# Side-chain requirements of a nanobody interface with a bacterial polyketide cyclase family protein

A phenylalanine, set among leucine, valine and methionine side chains on the target's strands, marks the site considered here. Loops and a helical stretch rich in glutamate and glutamine complete the surface. The target is a bacterial protein of the polyketide cyclase / dehydrase and lipid transport family, and the binder is a nanobody of 116 residues. All structures and binding effects described here are predicted by a model, and none is an experimental result.

Target sequence: MKRFDVKGVELQVDMKRAFAYIADPTNLPQWTSAFASVTKSGAVLRTPNGEVEIGLSVPSSEEQGTIDWIMTFPDGSVASAFSRLVPIDSKSCVFTFVLTLPPVPLEQLEGALEAQAQTLTEELNKLKELLEHEA

Starting nanobody: QLQLVESGGGLVQAGGSLRLSCTASGSAALGGWFRQGPGKEREFVAVINGIGGSTYYVDSVKGRFTISRDNAKNTLYLQMNSLKSEDTAVYYCAAGLFQFLGYDYWGKGTRVTVSS

Residues are numbered sequentially along each chain, without an antibody numbering scheme. Each mutant is made from the running best, initially the starting nanobody, and is compared with it.

## 1. S27G and G50A

Binder S27 rests against N49 in a target loop, while binder G50 has no stable partner. The mutations remove the serine side chain and give the glycine a methyl group.

This mutant is predicted to bind less tightly than the running best and is set aside. It cannot be placed on the target with confidence. Either the lost serine contact or a restricted backbone at position 50 could be responsible.

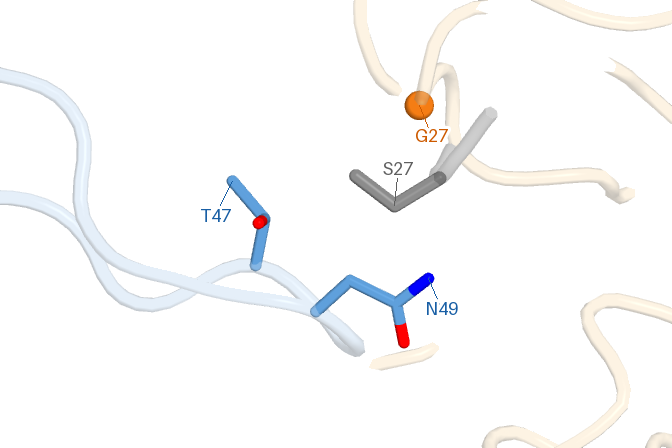
S27G near target T47 and N49, overlaid on the earlier pose, with the old side chain in gray, the new in orange and target residues in blue. Here and below, any dashes link polar atoms that lie close in one sampled model; a bond that most other predictions lack is treated as absent in the text.

## 2. F98M and Y103K

Both mutations replace aromatic residues. Binder F98 lies against target L45, V52, F73 and P74. Binder Y103 packs against target Q108, pairs with it backbone to backbone, and hydrogen-bonds to the backbone of E110.

The prediction is reduced binding, and neither mutation is kept. No reliable pose emerges. Flexible chains may cover these surfaces less well than rings do, although the cost cannot be divided between the two positions.

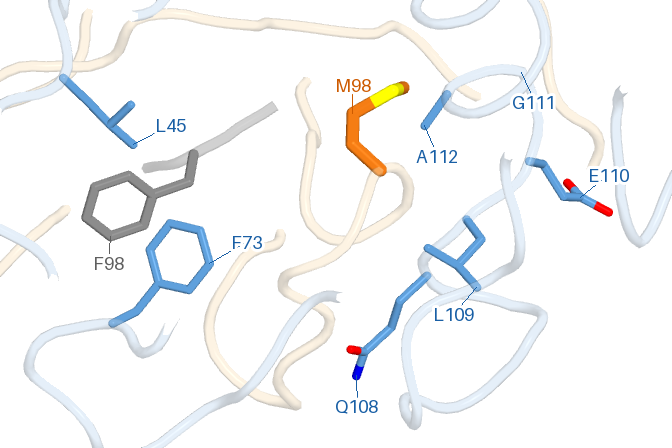
F98M overlaid on the earlier pose, with target L45, F73 and Q108 to A112.

## 3. A28I and F100L

Binder A28, which only grazes target P48, is enlarged. Binder F100, which sits among target A34, L45, M71, F73 and Q116, becomes a smaller aliphatic residue.

With these mutations the modelled complex weakens, so the starting design stands. The mutant's placement is uncertain. Leucine plausibly underfills the space occupied by the ring, but I28 may also contribute.

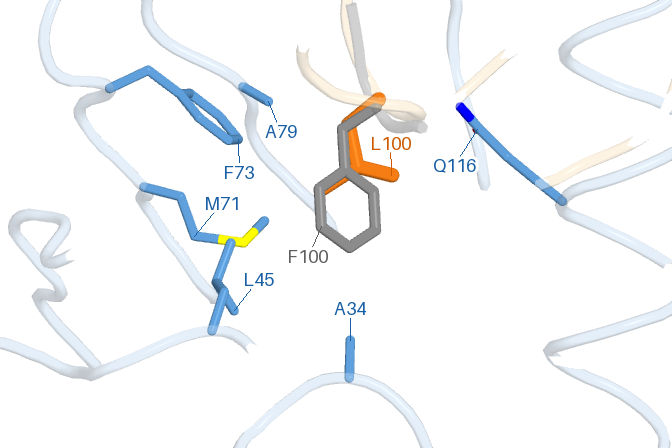
F100L among target A34, L45, M71, F73 and Q116.

## 4. L101W

Binder L101 touches F73 and S77 on the target's strands. Tryptophan keeps the position hydrophobic while adding a broad, rigid ring system.

On this prediction, L101W would make binding weaker, and leucine is retained. There is no dependable pose to inspect, but the result suggests that an indole fits poorly beside target F73.

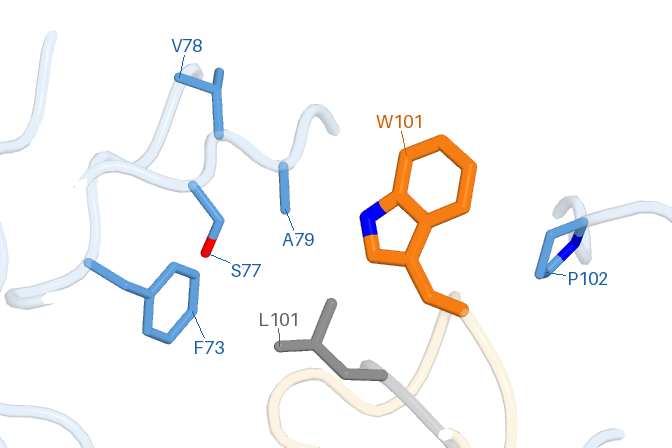
L101W beside target F73, S77, V78, A79 and P102.

## 5. S27R and A29P

Binder S27 contacts target N49, and binder A29 brushes the neighbouring P48. The mutations introduce a long, positively charged side chain and a backbone constraint.

The mutant is expected to hold the target less tightly than the running best and is dropped. Its binding geometry is unresolved. Arginine may be too bulky here, or proline may distort the binder loop.

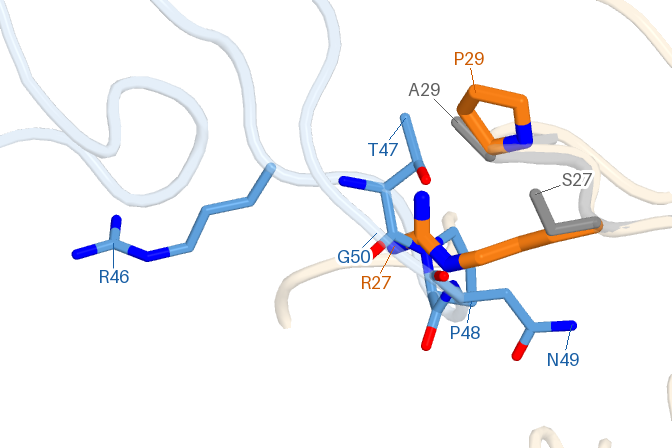
S27R and A29P overlaid on the earlier pose, alongside target R46 to G50.

## 6. L97R and F100Y

Binder L97, which makes no lasting target contact, gains a positive charge. Binder F100, packed against target A34, L45, M71, F73 and Q116, keeps its ring and gains a hydroxyl.

Here the prediction is enhanced binding, and this mutant becomes the running best. R97 forms a salt bridge with target D75, and Y100 packs against M71 and Q116. Elsewhere, binder N71 gains a backbone hydrogen bond to target N49, while the binder's own N49 loses its bond to target T119. The charge pair could help, but this comparison alone cannot separate the two mutations.

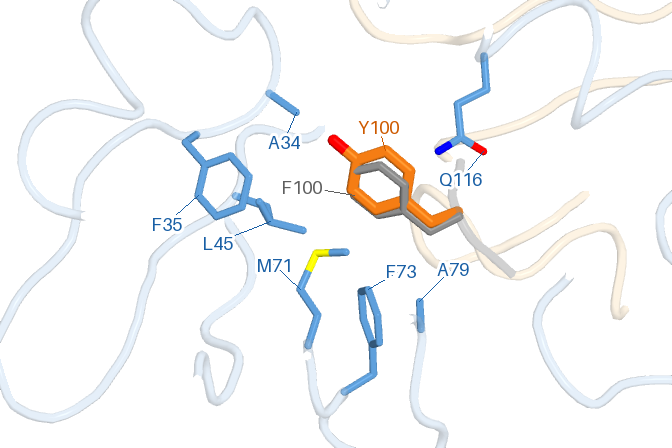
F100Y with target A34, F35, L45, M71, F73 and Q116.

## 7. Y100F

This mutation removes the hydroxyl from binder Y100, which contacts target M71 and Q116, and leaves R97 in place.

Owing to Y100F, the computed complex weakens greatly, so tyrosine stays. Phenylalanine recovers the contacts with target A34, L45 and F73, which shows that touching more residues need not mean a better design. The hydroxyl evidently matters in the presence of R97, though the contacts do not explain why.

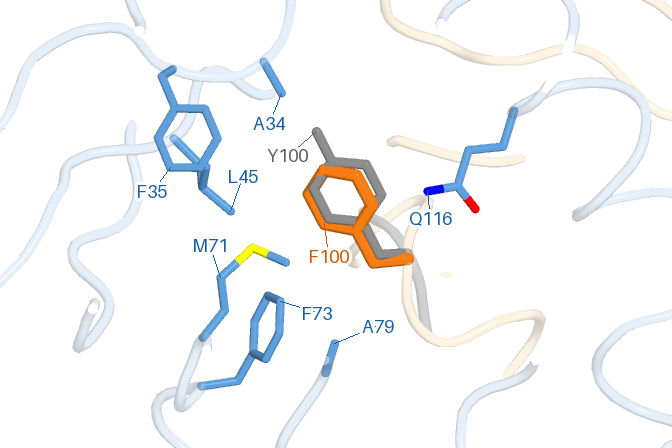
Y100F with target A34, F35, L45, M71, F73 and Q116.

## 8. N49D

Binder N49 now makes only glancing contact with A115 and T119 on the target helix. Aspartate preserves its shape but replaces the amide with a negatively charged group.

As modelled, N49D would make binding much weaker, and it is not adopted. The mutant has no well-defined pose. One possible reason is that, in this design, the carboxylate loses contact with water without gaining a well-placed hydrogen-bond donor.

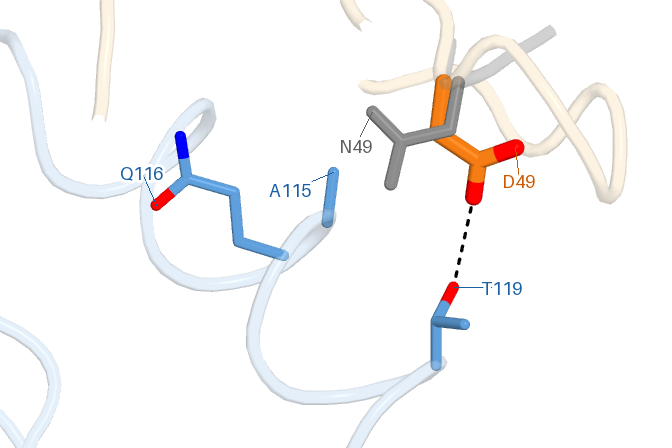
Binder N49D near target A115, Q116 and T119.

## 9. S54F

Binder S54 touches target A115 and hydrogen-bonds to T119. Phenylalanine exchanges its hydroxyl for a large nonpolar surface.

Taken alone, S54F is predicted to give looser binding than the running best, and serine is retained. F54 lies against target E114, A115 and Q118, and the pose shifts. Binder residues 25 to 27 gain hydrogen bonds to the backbone of target T47 and P48, but binder S27, F34 and I51 lose their packing against target N49, E110 and S33, respectively. The new contacts apparently fail to repay these losses and that of the serine's hydrogen bond.

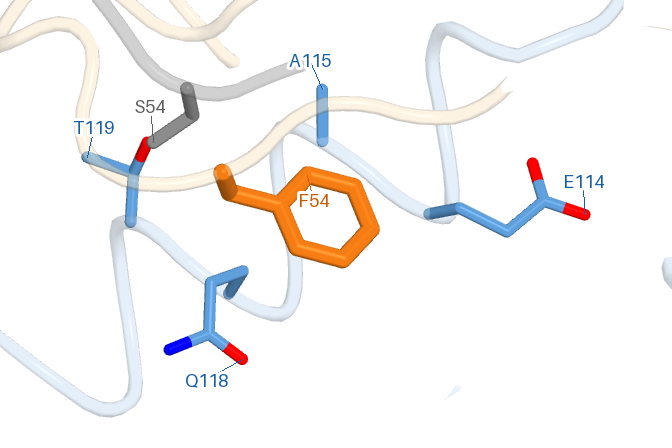
S54F beside target E114, A115, Q118 and T119.

## 10. Y56L

Binder Y56 leans on E114 of the target helix. Leucine offers a shorter, branched side chain with no polar group.

The prediction is sharply reduced binding, and the running best is unchanged. No trustworthy arrangement of the complex is found. A flat ring may cover the glutamate's methylene groups better than leucine can, although the hydroxyl could also matter.

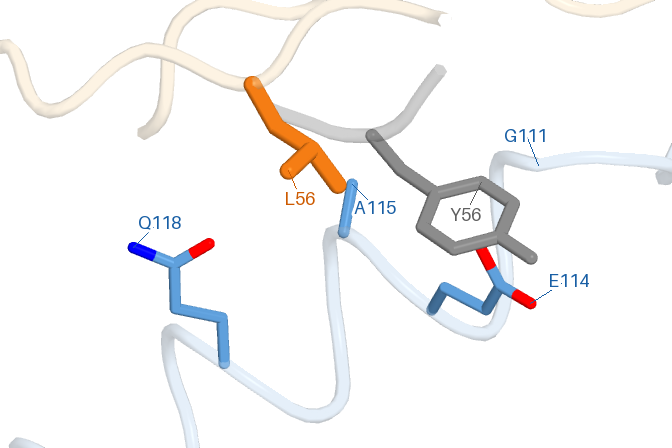
Y56L near target G111, E114, A115 and Q118.

## 11. N49F

Binder N49, still only skimming target A115 and T119, is replaced by a large hydrophobic residue.

With N49F the modelled complex weakens greatly, and the mutation is discarded. Its contacts cannot be assigned reliably. The ring may be too large for the space between the nanobody and the helix.

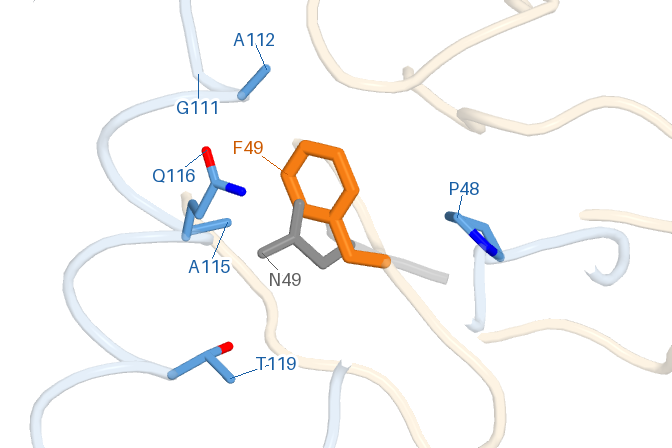
Binder N49F with target P48, G111, A112, A115, Q116 and T119.

## 12. G50L and G52S

Two binder glycines acquire side chains. G50 lightly touches target P48, and G52 has no consistent target contact.

The mutant is predicted to bind more tightly than the running best and replaces it. L50 still only grazes P48, whereas S52 packs against target T119 and hydrogen-bonds to it. Binder N49 regains its bond to T119, and binder S54 and V47 gain packing against T119 and A115, respectively. Binder Y100 loses its packing against target Q116. The contacts point towards S52, but replacing either glycine could steady the loop, so the credit belongs to the pair.

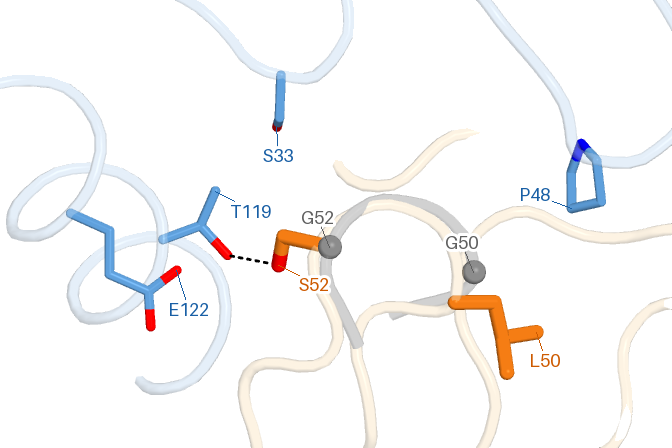
G52S and G50L with target S33, P48, T119 and E122.

## 13. V47H and Y100F

Binder V47, which fits against the small target residues G111 and A115, becomes larger and more polar. Binder Y100, now touching target L45, M71 and F73, loses its hydroxyl.

Binding is predicted to fall steeply, and neither mutation is carried forward. The model settles on no convincing pose. The result agrees with the earlier effect of Y100F alone. Histidine might also crowd the helix, but its effect is not isolated.

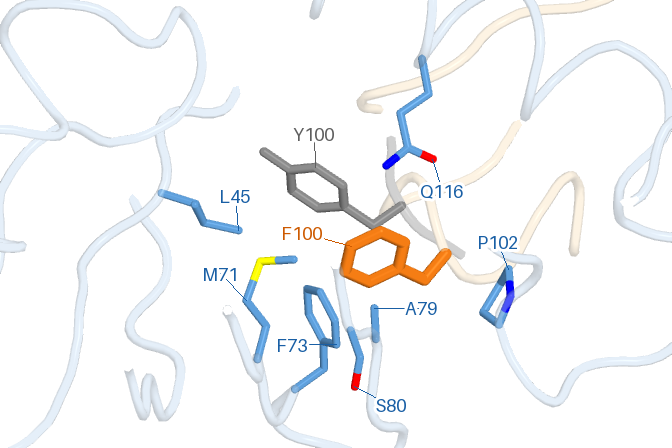
Y100F overlaid on the earlier pose, with target L45, M71, F73, A79 and Q116.

## 14. N49D

Aspartate is introduced again at binder position 49. The running best now carries L50 and S52, and its N49 hydrogen-bonds to target T119.

Owing to N49D, the predicted complex strengthens greatly, and this mutant becomes the running best. D49 keeps the bond to T119, while binder S54 loses one to target E122. The same mutation was strongly unfavourable in mutant 8, whose background differs only at positions 50 and 52. A reasonable inference is that the altered loop presents the carboxylate to the threonine hydroxyl, where a charged acceptor can form a stronger hydrogen bond than an amide.

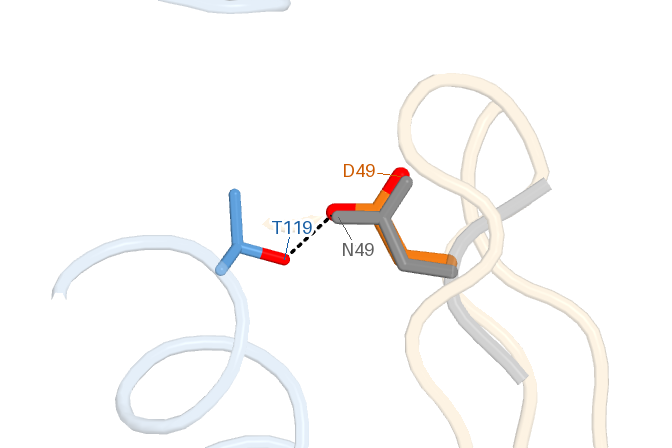
Binder N49D beside target T119.

## 15. A28T and Q99V

Both mutations place β-branched residues at marginal contacts. Binder A28 just reaches target P48, and binder Q99 brushes target A34 and Q116.

On this prediction, the pair would make binding weaker, so the running best stands. T28 remains marginal, and V99 makes a backbone hydrogen bond to target Q116. Binder T55 gains a backbone bond to target Q118, and binder Y100 gains packing against A34 and L45, while binder S54 no longer packs against Q118. These changes, mostly gains, do not readily explain the outcome.

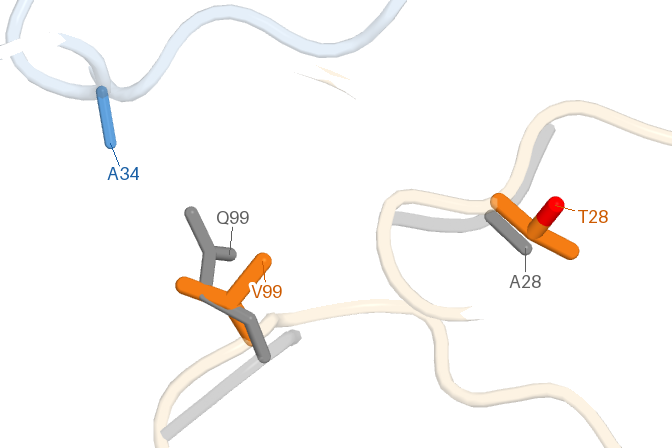
Q99V and A28T, shown with target A34.

## The preferred design and its interface

Mutant 14 is the best design overall and is predicted to bind far better than the starting nanobody. It carries N49D, G50L, G52S, L97R and F100Y.

Final nanobody: QLQLVESGGGLVQAGGSLRLSCTASGSAALGGWFRQGPGKEREFVAVIDLISGSTYYVDSVKGRFTISRDNAKNTLYLQMNSLKSEDTAVYYCAAGRFQYLGYDYWGKGTRVTVSS

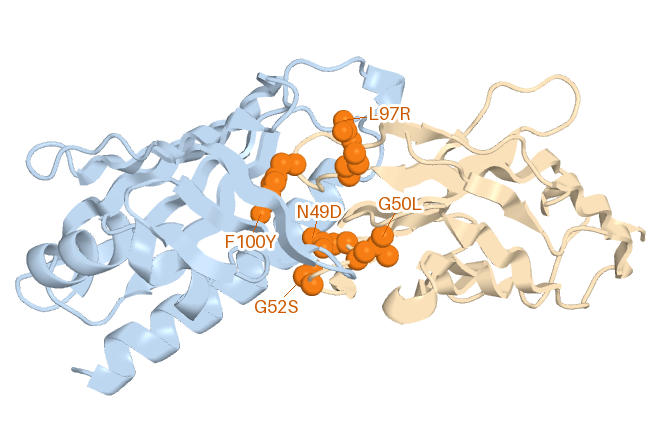
The whole final complex, with the target in pale blue, the binder in pale orange and side chains that differ from the start as orange spheres.

Around target F73, the predictions favour a hydrophobic group of binder F98, Y100 and L101. Tyrosine is preferred to phenylalanine at position 100, and leucine to tryptophan at 101. Binder Y103 ties this loop to target Q108 and E110 through backbone interactions. R97 is retained, but its benefit is never isolated and its salt bridge is not among the final contacts.

At target T119, the predictions favour small polar side chains, with binder D49, S52 and S54 all forming hydrogen bonds. Aspartate is favoured only in the background containing L50 and S52. Nearby, binder V47 fits against target G111 and A115, Y56 covers E114, and F34 and F44 meet E110. Binder S27, I51, N71 and N74 hold the target segment from R46 to N49.

The predictions argue against bulky rings at binder positions 49, 54 and 101, against leucine at 56, and against removing the Y100 hydroxyl. They favour keeping the existing aromatic contacts, and placing a charge beside target T119 only where the surrounding binder loop supports its hydrogen bond.